# A Helical Minibinder Against an ARID Domain

The surface that the binder covers on its target, an ARID domain-containing protein from Spiralia, combines one face of a helix with neighboring loops. It presents an aromatic ring, small polar side chains, exposed backbone and several lysines and arginines. The binder, 66 residues long, lies against it through its second and third helices.

Target sequence: LKQLYELSDDPKRKNFLDDLFSFMQKRGTPVNRIPIMAKQTLDLYELFQLVVSKGGLVEVINKKLWREVTKGLNLPSSITSAAFTLRTQYMKYLYPYECERLKLSTLSELQYAVDGNR

Starting binder sequence: REALIAFFEASLEKIREAGFEEFAEVFSKILEKFKNSDDDEEQEEIAEELADLLDIFADMLEERNQ

Predicted starting complex, target first:
């Protein structure tokens, strides 16, 4: 997990990661390893910031904004699975935290968005 | 190349057997892209994408068993 702290010098990064990992531990779903995508550490801080700036996970799904999120993470645009992968990883590592801290959506809204996006 | 395709096809069958239908659809689409690619660099990128998906598959199986 130390690699996530070292991706930038932004002091808000440390605060975010400390809070996220503490929350997930108390929730009983500790973050035990760093997600990788395209041979890179998936930057959970930047991913959270990008998704929240677009209105949260449900909004990104409904408006199909994953290409913009992929670009913001500096990931290759050629990744065919980007929408599926980023959604899956966000749901695993970040969505419970988004719900608790920001309350931008509910699990019911997420289920509906995932089903409708198929 | 043939051995790698066979490995990914076996992996797809395991994903289907696990009941992850959307995952299987995504994986299958990307596997077809891999099989139809004529560019060595593109083939490597697609194979890495498939490998990343298999890591996610392993995580999803582990979570189901907990």
């Amino acid at each position: 997990l130390k690699q996530l702290y070292e991706l930038s010098d932004d002091p808000k990064r440390k605060n975010f990661l400390d809070d996220l990992f503490s929350f997930m531990q108390k929730r009983g779903t500790p973050v035990n390893r760093i997600p990788i995508m395209a041979k890179q550490t998936l930057d959970l801080y930047e991913l959270f910031q990008l998704v929240v700036s677009k209105g949260g996970l449900v909004e990104v799904i409904n408006k199909k904004l994953w290409r913009e999120v992929t670009k913001g993470l500096n990931l290759p645009s050629s990744i065919t699975s980007a929408a599926f992968t980023l959604r899956t990883q966000y749901m695993k590592y970040l969505y419970p935290y988004e719900c608790e801290r920001l309350k931008l959506s509910t699990l019911s809204e997420l289920q509906y968005a995932v089903d409708g996006n198929r | 190349r043939e051995a790698l395709i066979a490995f990914f096809e076996a992996s797809l069958e395991k994903i289907r057997e696990a009941g992850f239908e959307e995952f299987a659809e995504v994986f299958s689409k990307i596997l077809e892209k891999f099989k139809n690619s004529d560019d060595d660099e593109e083939q490597e990128e697609i194979a890495e994408e498939l490998a990343d998906l298999l890591d996610i598959f392993a995580d999803m199986l582990e979570e189901r068993n907990q």

All structures and outcomes described here are computed predictions, not measurements. Each variant carries a mutation in the binder and is compared with the reference, the best design so far. Only mutations that improve on the reference are carried forward.

## The target helix and its neighboring loops

The first mutation is Met60 to Gln, in helix 3, where the methionine makes no steady contact with the target. The variant's predicted affinity increases, and it becomes the reference. The glutamine only grazes target Thr88, too little contact to explain the gain.

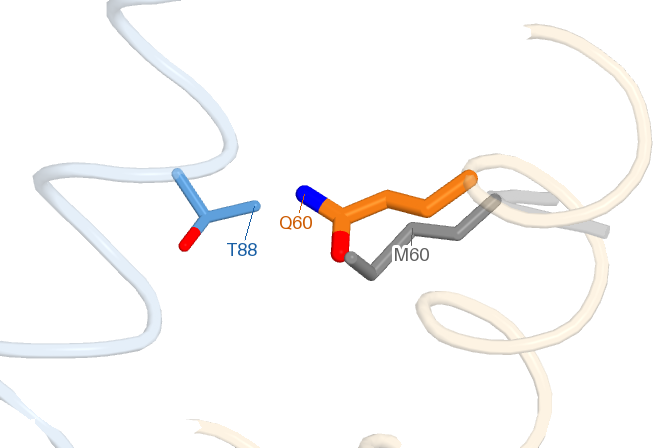
Met60 to Gln near target Thr88, with the old side chain in gray, the new one in orange and the target in blue. These views use one predicted model apiece and draw its polar contacts as dashes; only those that persist from model to model count as bonds in the text.

In helix 2, Ile30 to Phe enlarges a side chain that rests against target Thr80 and Ser81. Computed affinity falls sharply, so Ile30 stays. The ring meets the same residues, but contacts shift around it: binder Glu49 stops packing against target Thr80, and binder Leu53 loses target Ser81. New hydrogen bonds, from binder Glu45 to target Ser78 and binder Glu49 to target Thr80, do not compensate. The ring is probably too bulky to let this loop seat properly.

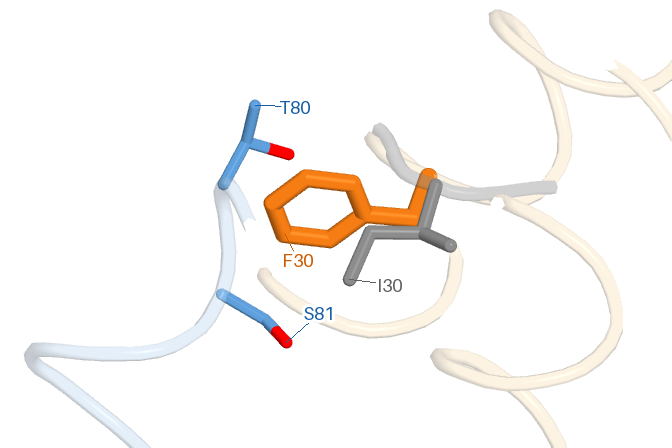
Ile30 to Phe beside target Thr80 and Ser81.

Asp52 to Glu lengthens a helix 3 side chain that hydrogen-bonds to the backbone of target Ala38. The mutation makes the modelled binding tighter and joins the reference. Glu52 bonds to the backbone of both Ala38 and Lys39 and lies against Met37 in the same target loop. Meanwhile, binder Gln60 settles onto target Thr88, and binder Glu49 loses its packing against target Ser81. The extra methylene likely gives the carboxylate the reach to engage the loop more fully.

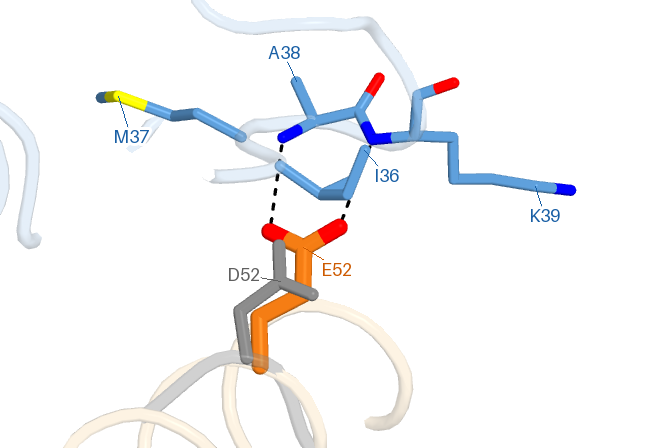
Asp52 to Glu with target Ile36, Met37, Ala38 and Lys39.

Lys14 to Arg exchanges one positive side chain for another in helix 1, at a position with no lasting target contact. It is expected to leave binding about as it is, and Lys14 is retained. The arginine also finds no partner on the target, which probably explains the indifference.

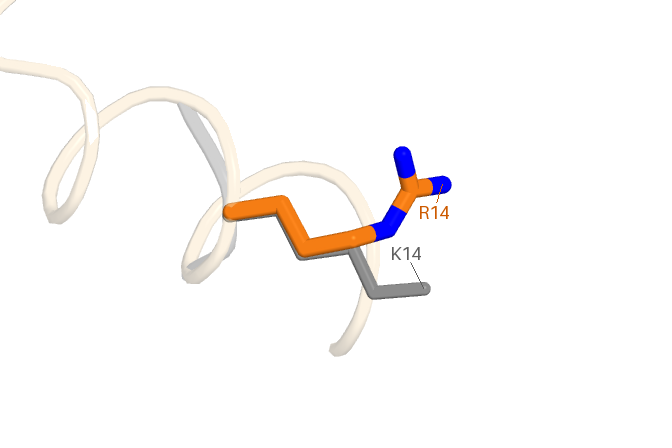
Lys14 to Arg, with no target residue close enough to draw.

## The loop-facing side of helix 3 and the binder's N-terminus

Consider Glu48 to Tyr, which replaces a helix 3 residue that packs against target Lys39 and forms a salt bridge with it. Predicted binding is essentially unchanged, and the reference keeps Glu48. Tyrosine gives up the salt bridge but preserves the packing. Either the ion pair contributes little, as is common near solvent, or contact with the ring makes up for it.

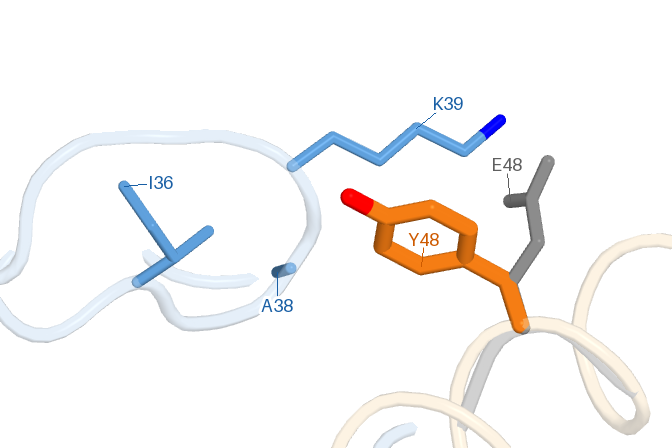
Glu48 to Tyr with target Ile36, Ala38 and Lys39.

Next to it, Glu49 to Trp replaces a residue that packs against target Ile79 and Thr80 and hydrogen-bonds to the backbone of target Thr80 and Ser81, as well as to the Ser81 side chain. Against the reference, this variant ranks far lower for predicted binding and is set aside. It cannot be placed on the target with confidence, so its contacts are unknown. A large indole presumably cannot substitute for a carboxylate that accepts hydrogen bonds from the loop.

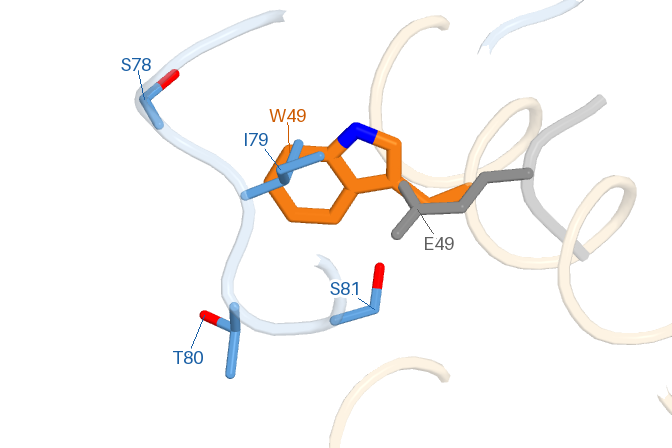
Glu49 to Trp with target Ser78, Ile79, Thr80 and Ser81.

Glu48 to Lys reverses the charge of the residue paired with target Lys39. The variant's predicted affinity decreases, and Glu48 remains. Lys48 still touches the target lysine, but now two positive charges lie close together. Binder Lys29 also loses its contact with target Thr80, as does binder Gln60 with target Thr88. Because neutral tyrosine is tolerated here, repulsion is a likelier cause than the missing salt bridge.

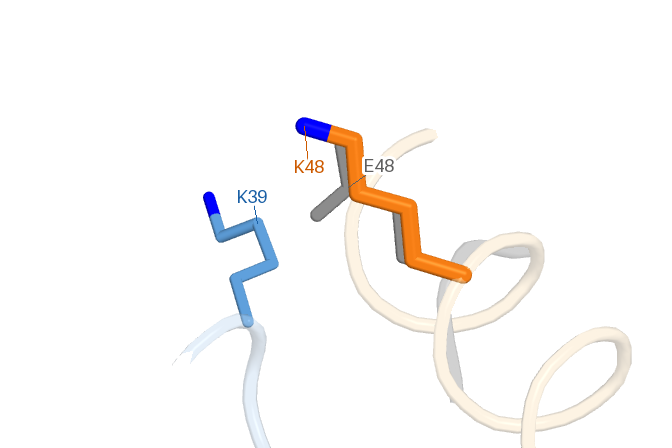
Glu48 to Lys beside target Lys39.

Arg1 to Ser alters the binder's N-terminal residue, which has no steady contact with the target. Computed affinity rises, and Ser1 joins Glu52 and Gln60 in the reference. Serine makes no steady contact either, so the contacts do not explain the result. One possibility is that removing a positive charge helps against a surface rich in lysine and arginine.

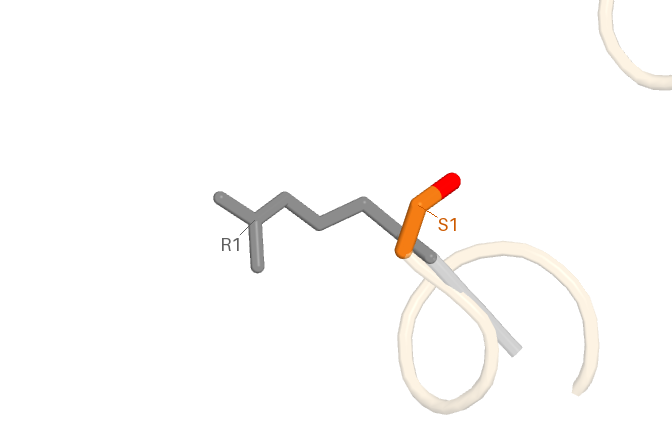
Arg1 to Ser, with no target residue near enough to show.

Glu48 to Tyr is now made in the Ser1 background, again replacing the salt-bridge partner of target Lys39. Modelled binding is neither appreciably tighter nor looser, and the mutation is not kept. As before, the ring lies against the lysine, supporting the inference that this position does not require a negative charge.

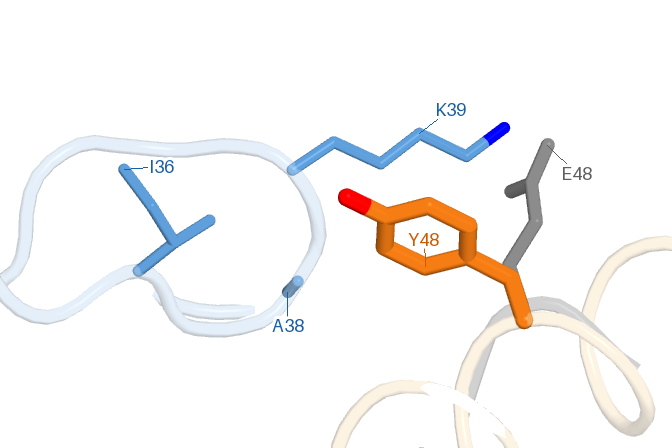
Glu48 to Tyr near target Ile36, Ala38 and Lys39.

Glu52 to Leu puts a hydrocarbon in place of the side chain that touches target Met37 and bonds to the backbone of target Ala38 and Lys39. It is expected to weaken binding, so Glu52 stays. Leucine only brushes target Pro35, Ile36, Met37 and Thr85. Binder Glu49 regains its packing against target Ser81, while binder Glu48 loses its packing against target Lys39. Glancing nonpolar contacts apparently cannot replace the hydrogen bonds.

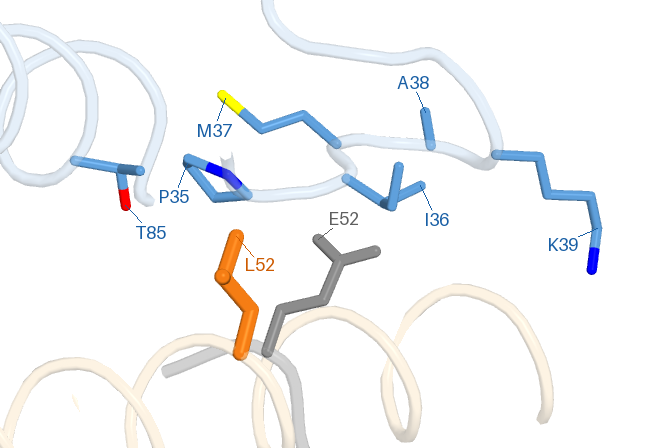
Glu52 to Leu with target Pro35, Ile36, Met37, Ala38, Lys39 and Thr85.

## Around target Phe84, Thr88 and Arg118

Now take Phe23 to Tyr, which adds a hydroxyl to a helix 2 ring that rests on target Phe84. Predicted binding worsens, and Phe23 is retained. Tyrosine meets the same target ring, so the contacts offer no clear explanation. The hydroxyl may pay a penalty for shedding water in a nonpolar setting.

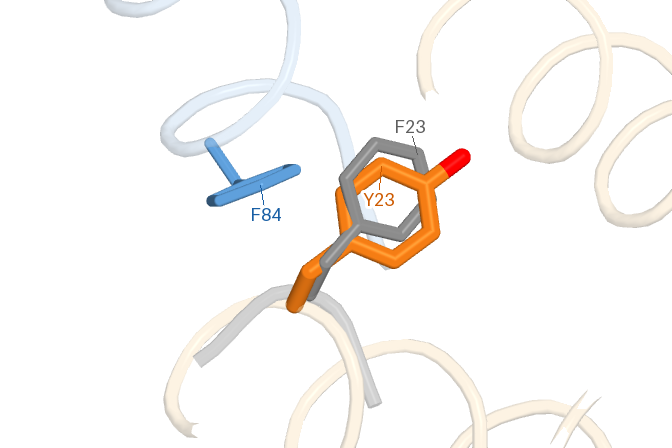
Phe23 to Tyr beside target Phe84.

Glu21 to Met changes a residue in the loop before helix 2 that only skims target Arg118. The variant ranks about level with the reference for predicted binding and is not adopted. Methionine touches the arginine just as lightly, and binder Glu22 gains a salt bridge to it with no evident net benefit. Position 21 seems too peripheral to matter much.

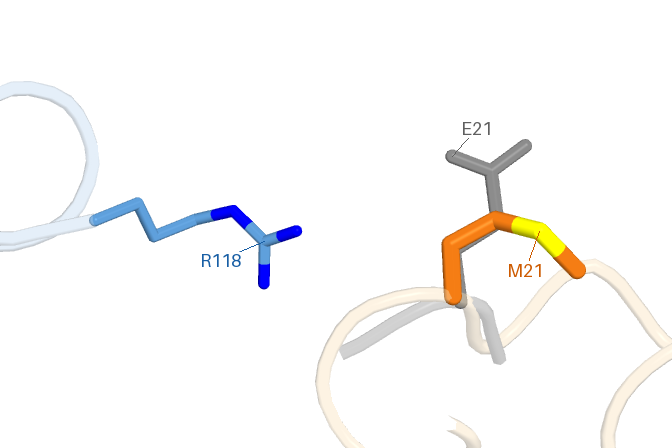
Glu21 to Met near target Arg118.

Gln60 to Leu replaces the helix 3 amide that now rests on target Thr88. Predicted affinity is roughly maintained, and Gln60 stays. Leucine packs against the same threonine, which suggests that the earlier gain over methionine does not depend on glutamine's polarity. Fit may matter more here than hydrogen bonding.

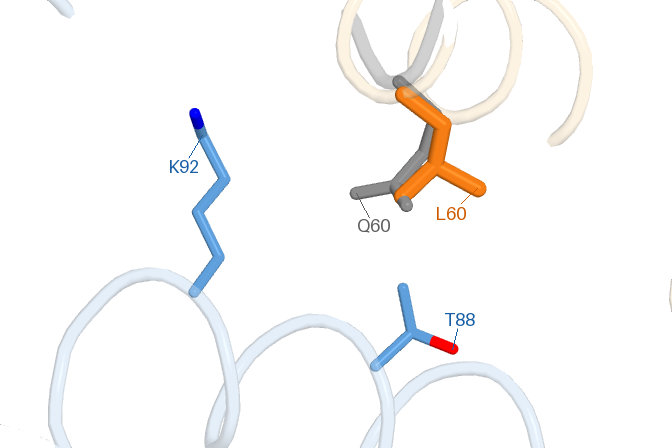
Gln60 to Leu with target Thr88 and Lys92.

## The binder's glutamates along the interface

Glu49 to Arg reverses the charge of the side chain that hydrogen-bonds to the target loop at Thr80 and Ser81. Computed affinity drops steeply, and the reference stands. As with tryptophan, no reliable bound arrangement emerges. Both replacements are larger than glutamate and have side chains that donate hydrogen bonds, so the loop probably needs a more compact acceptor.

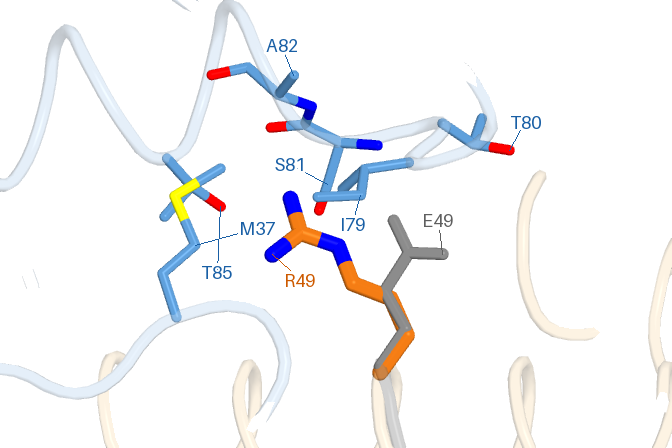
Glu49 to Arg, laid onto the earlier design's pose, with target Met37, Ile79, Thr80, Ser81, Ala82 and Thr85.

Glu21 to Asp keeps the charge but shortens the loop residue that grazes target Arg118. The modelled grip on the target is much the same, and Glu21 remains. Aspartate makes equally marginal contact. Together with the methionine variant, this suggests that neither charge nor length is critical here.

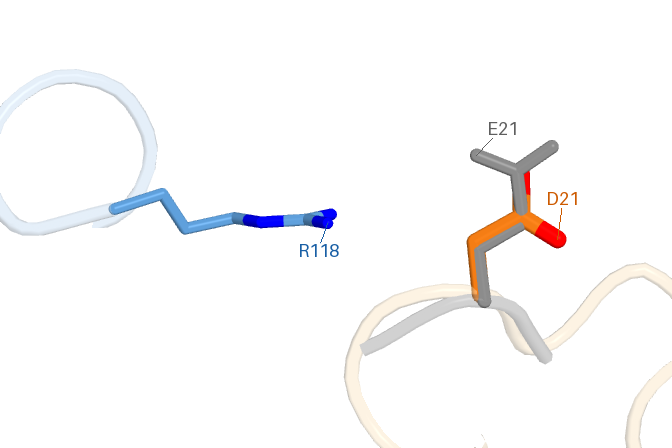
Glu21 to Asp near target Arg118.

Glu52 to Ser puts a small polar group in place of the glutamate that engages target Met37, Ala38 and Lys39. Binding is expected to weaken, and the mutation is dropped. Serine makes only faint contact with target Ile36, and the backbone hydrogen bonds disappear, although binder Glu49 again packs against target Ser81. Since aspartate, leucine and serine all fall short of glutamate, the site appears to reward reach and hydrogen bonding together.

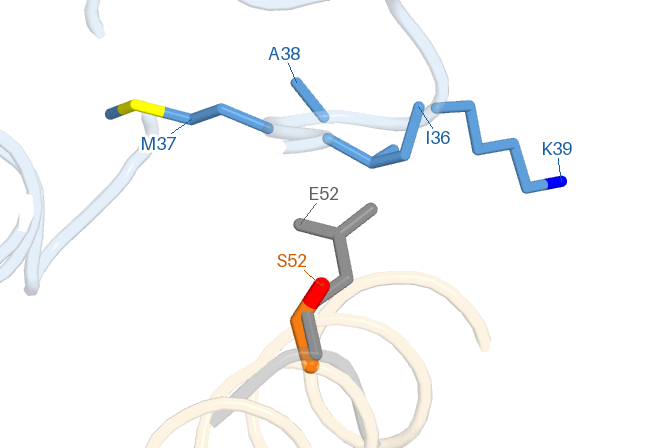
Glu52 to Ser with target Ile36, Met37, Ala38 and Lys39.

Consider Glu22 to Arg in helix 2, where the glutamate lies against target Phe84 and Arg118 and forms a salt bridge with target Arg87. Predicted binding becomes far worse, so Glu22 is kept. The variant has no dependable placement on the target. A likely reason is that it trades an ion pair for repulsion from the nearby target arginines, though added bulk may also contribute.

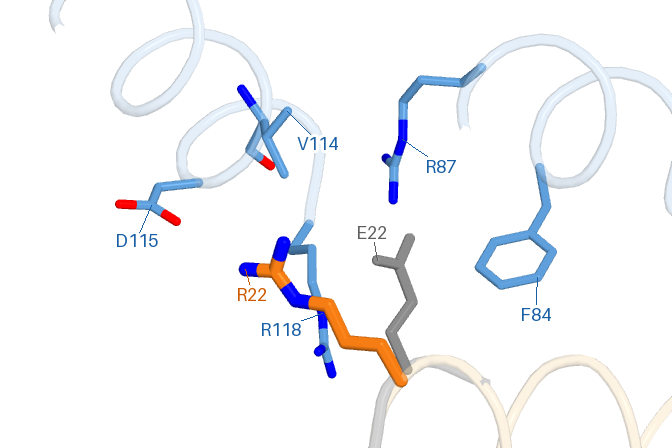
Glu22 to Arg, laid onto the earlier design's pose, with target Phe84, Arg87, Val114, Asp115 and Arg118.

## The interface as a whole

The best design combines Met60 to Gln, Asp52 to Glu and Arg1 to Ser. Its predicted binding is far better than that of the starting design, and its interface is modelled with confidence.

Final binder sequence: SEALIAFFEASLEKIREAGFEEFAEVFSKILEKFKNSDDDEEQEEIAEELAELLDIFADQLEERNQ

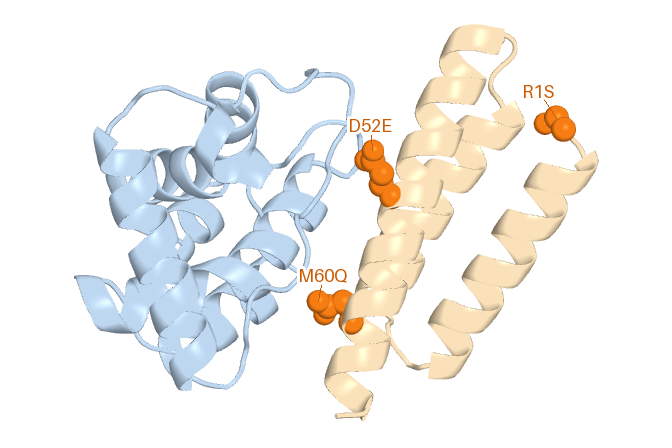
The final complex, with the target in pale blue, the binder in pale orange and the side chains that differ from the start as orange spheres.

The predictions favor a binder with well-placed glutamates: Glu49 at the target's Thr80 and Ser81 loop, Glu52 reaching the backbone of target Ala38 and Lys39, and Glu22 paired with target Arg87. Binder Glu25, Asp59 and Glu63 add salt bridges to target Arg118, Arg33 and Lys92, respectively, although no variant tests their value. For packing, the predictions prefer phenylalanine to tyrosine at binder position 23, against target Phe84, and strongly prefer isoleucine to phenylalanine at position 30. Either glutamine or leucine serves at position 60, and serine is favored over arginine at position 1, while positions 14 and 21 tolerate the substitutions tried.

The binder changes that the predictions warn against are a positive charge at position 22, 48 or 49, a bulky aromatic at 30 or 49, and a side chain at 52 that is too short or too nonpolar to hydrogen-bond fully with the target's backbone.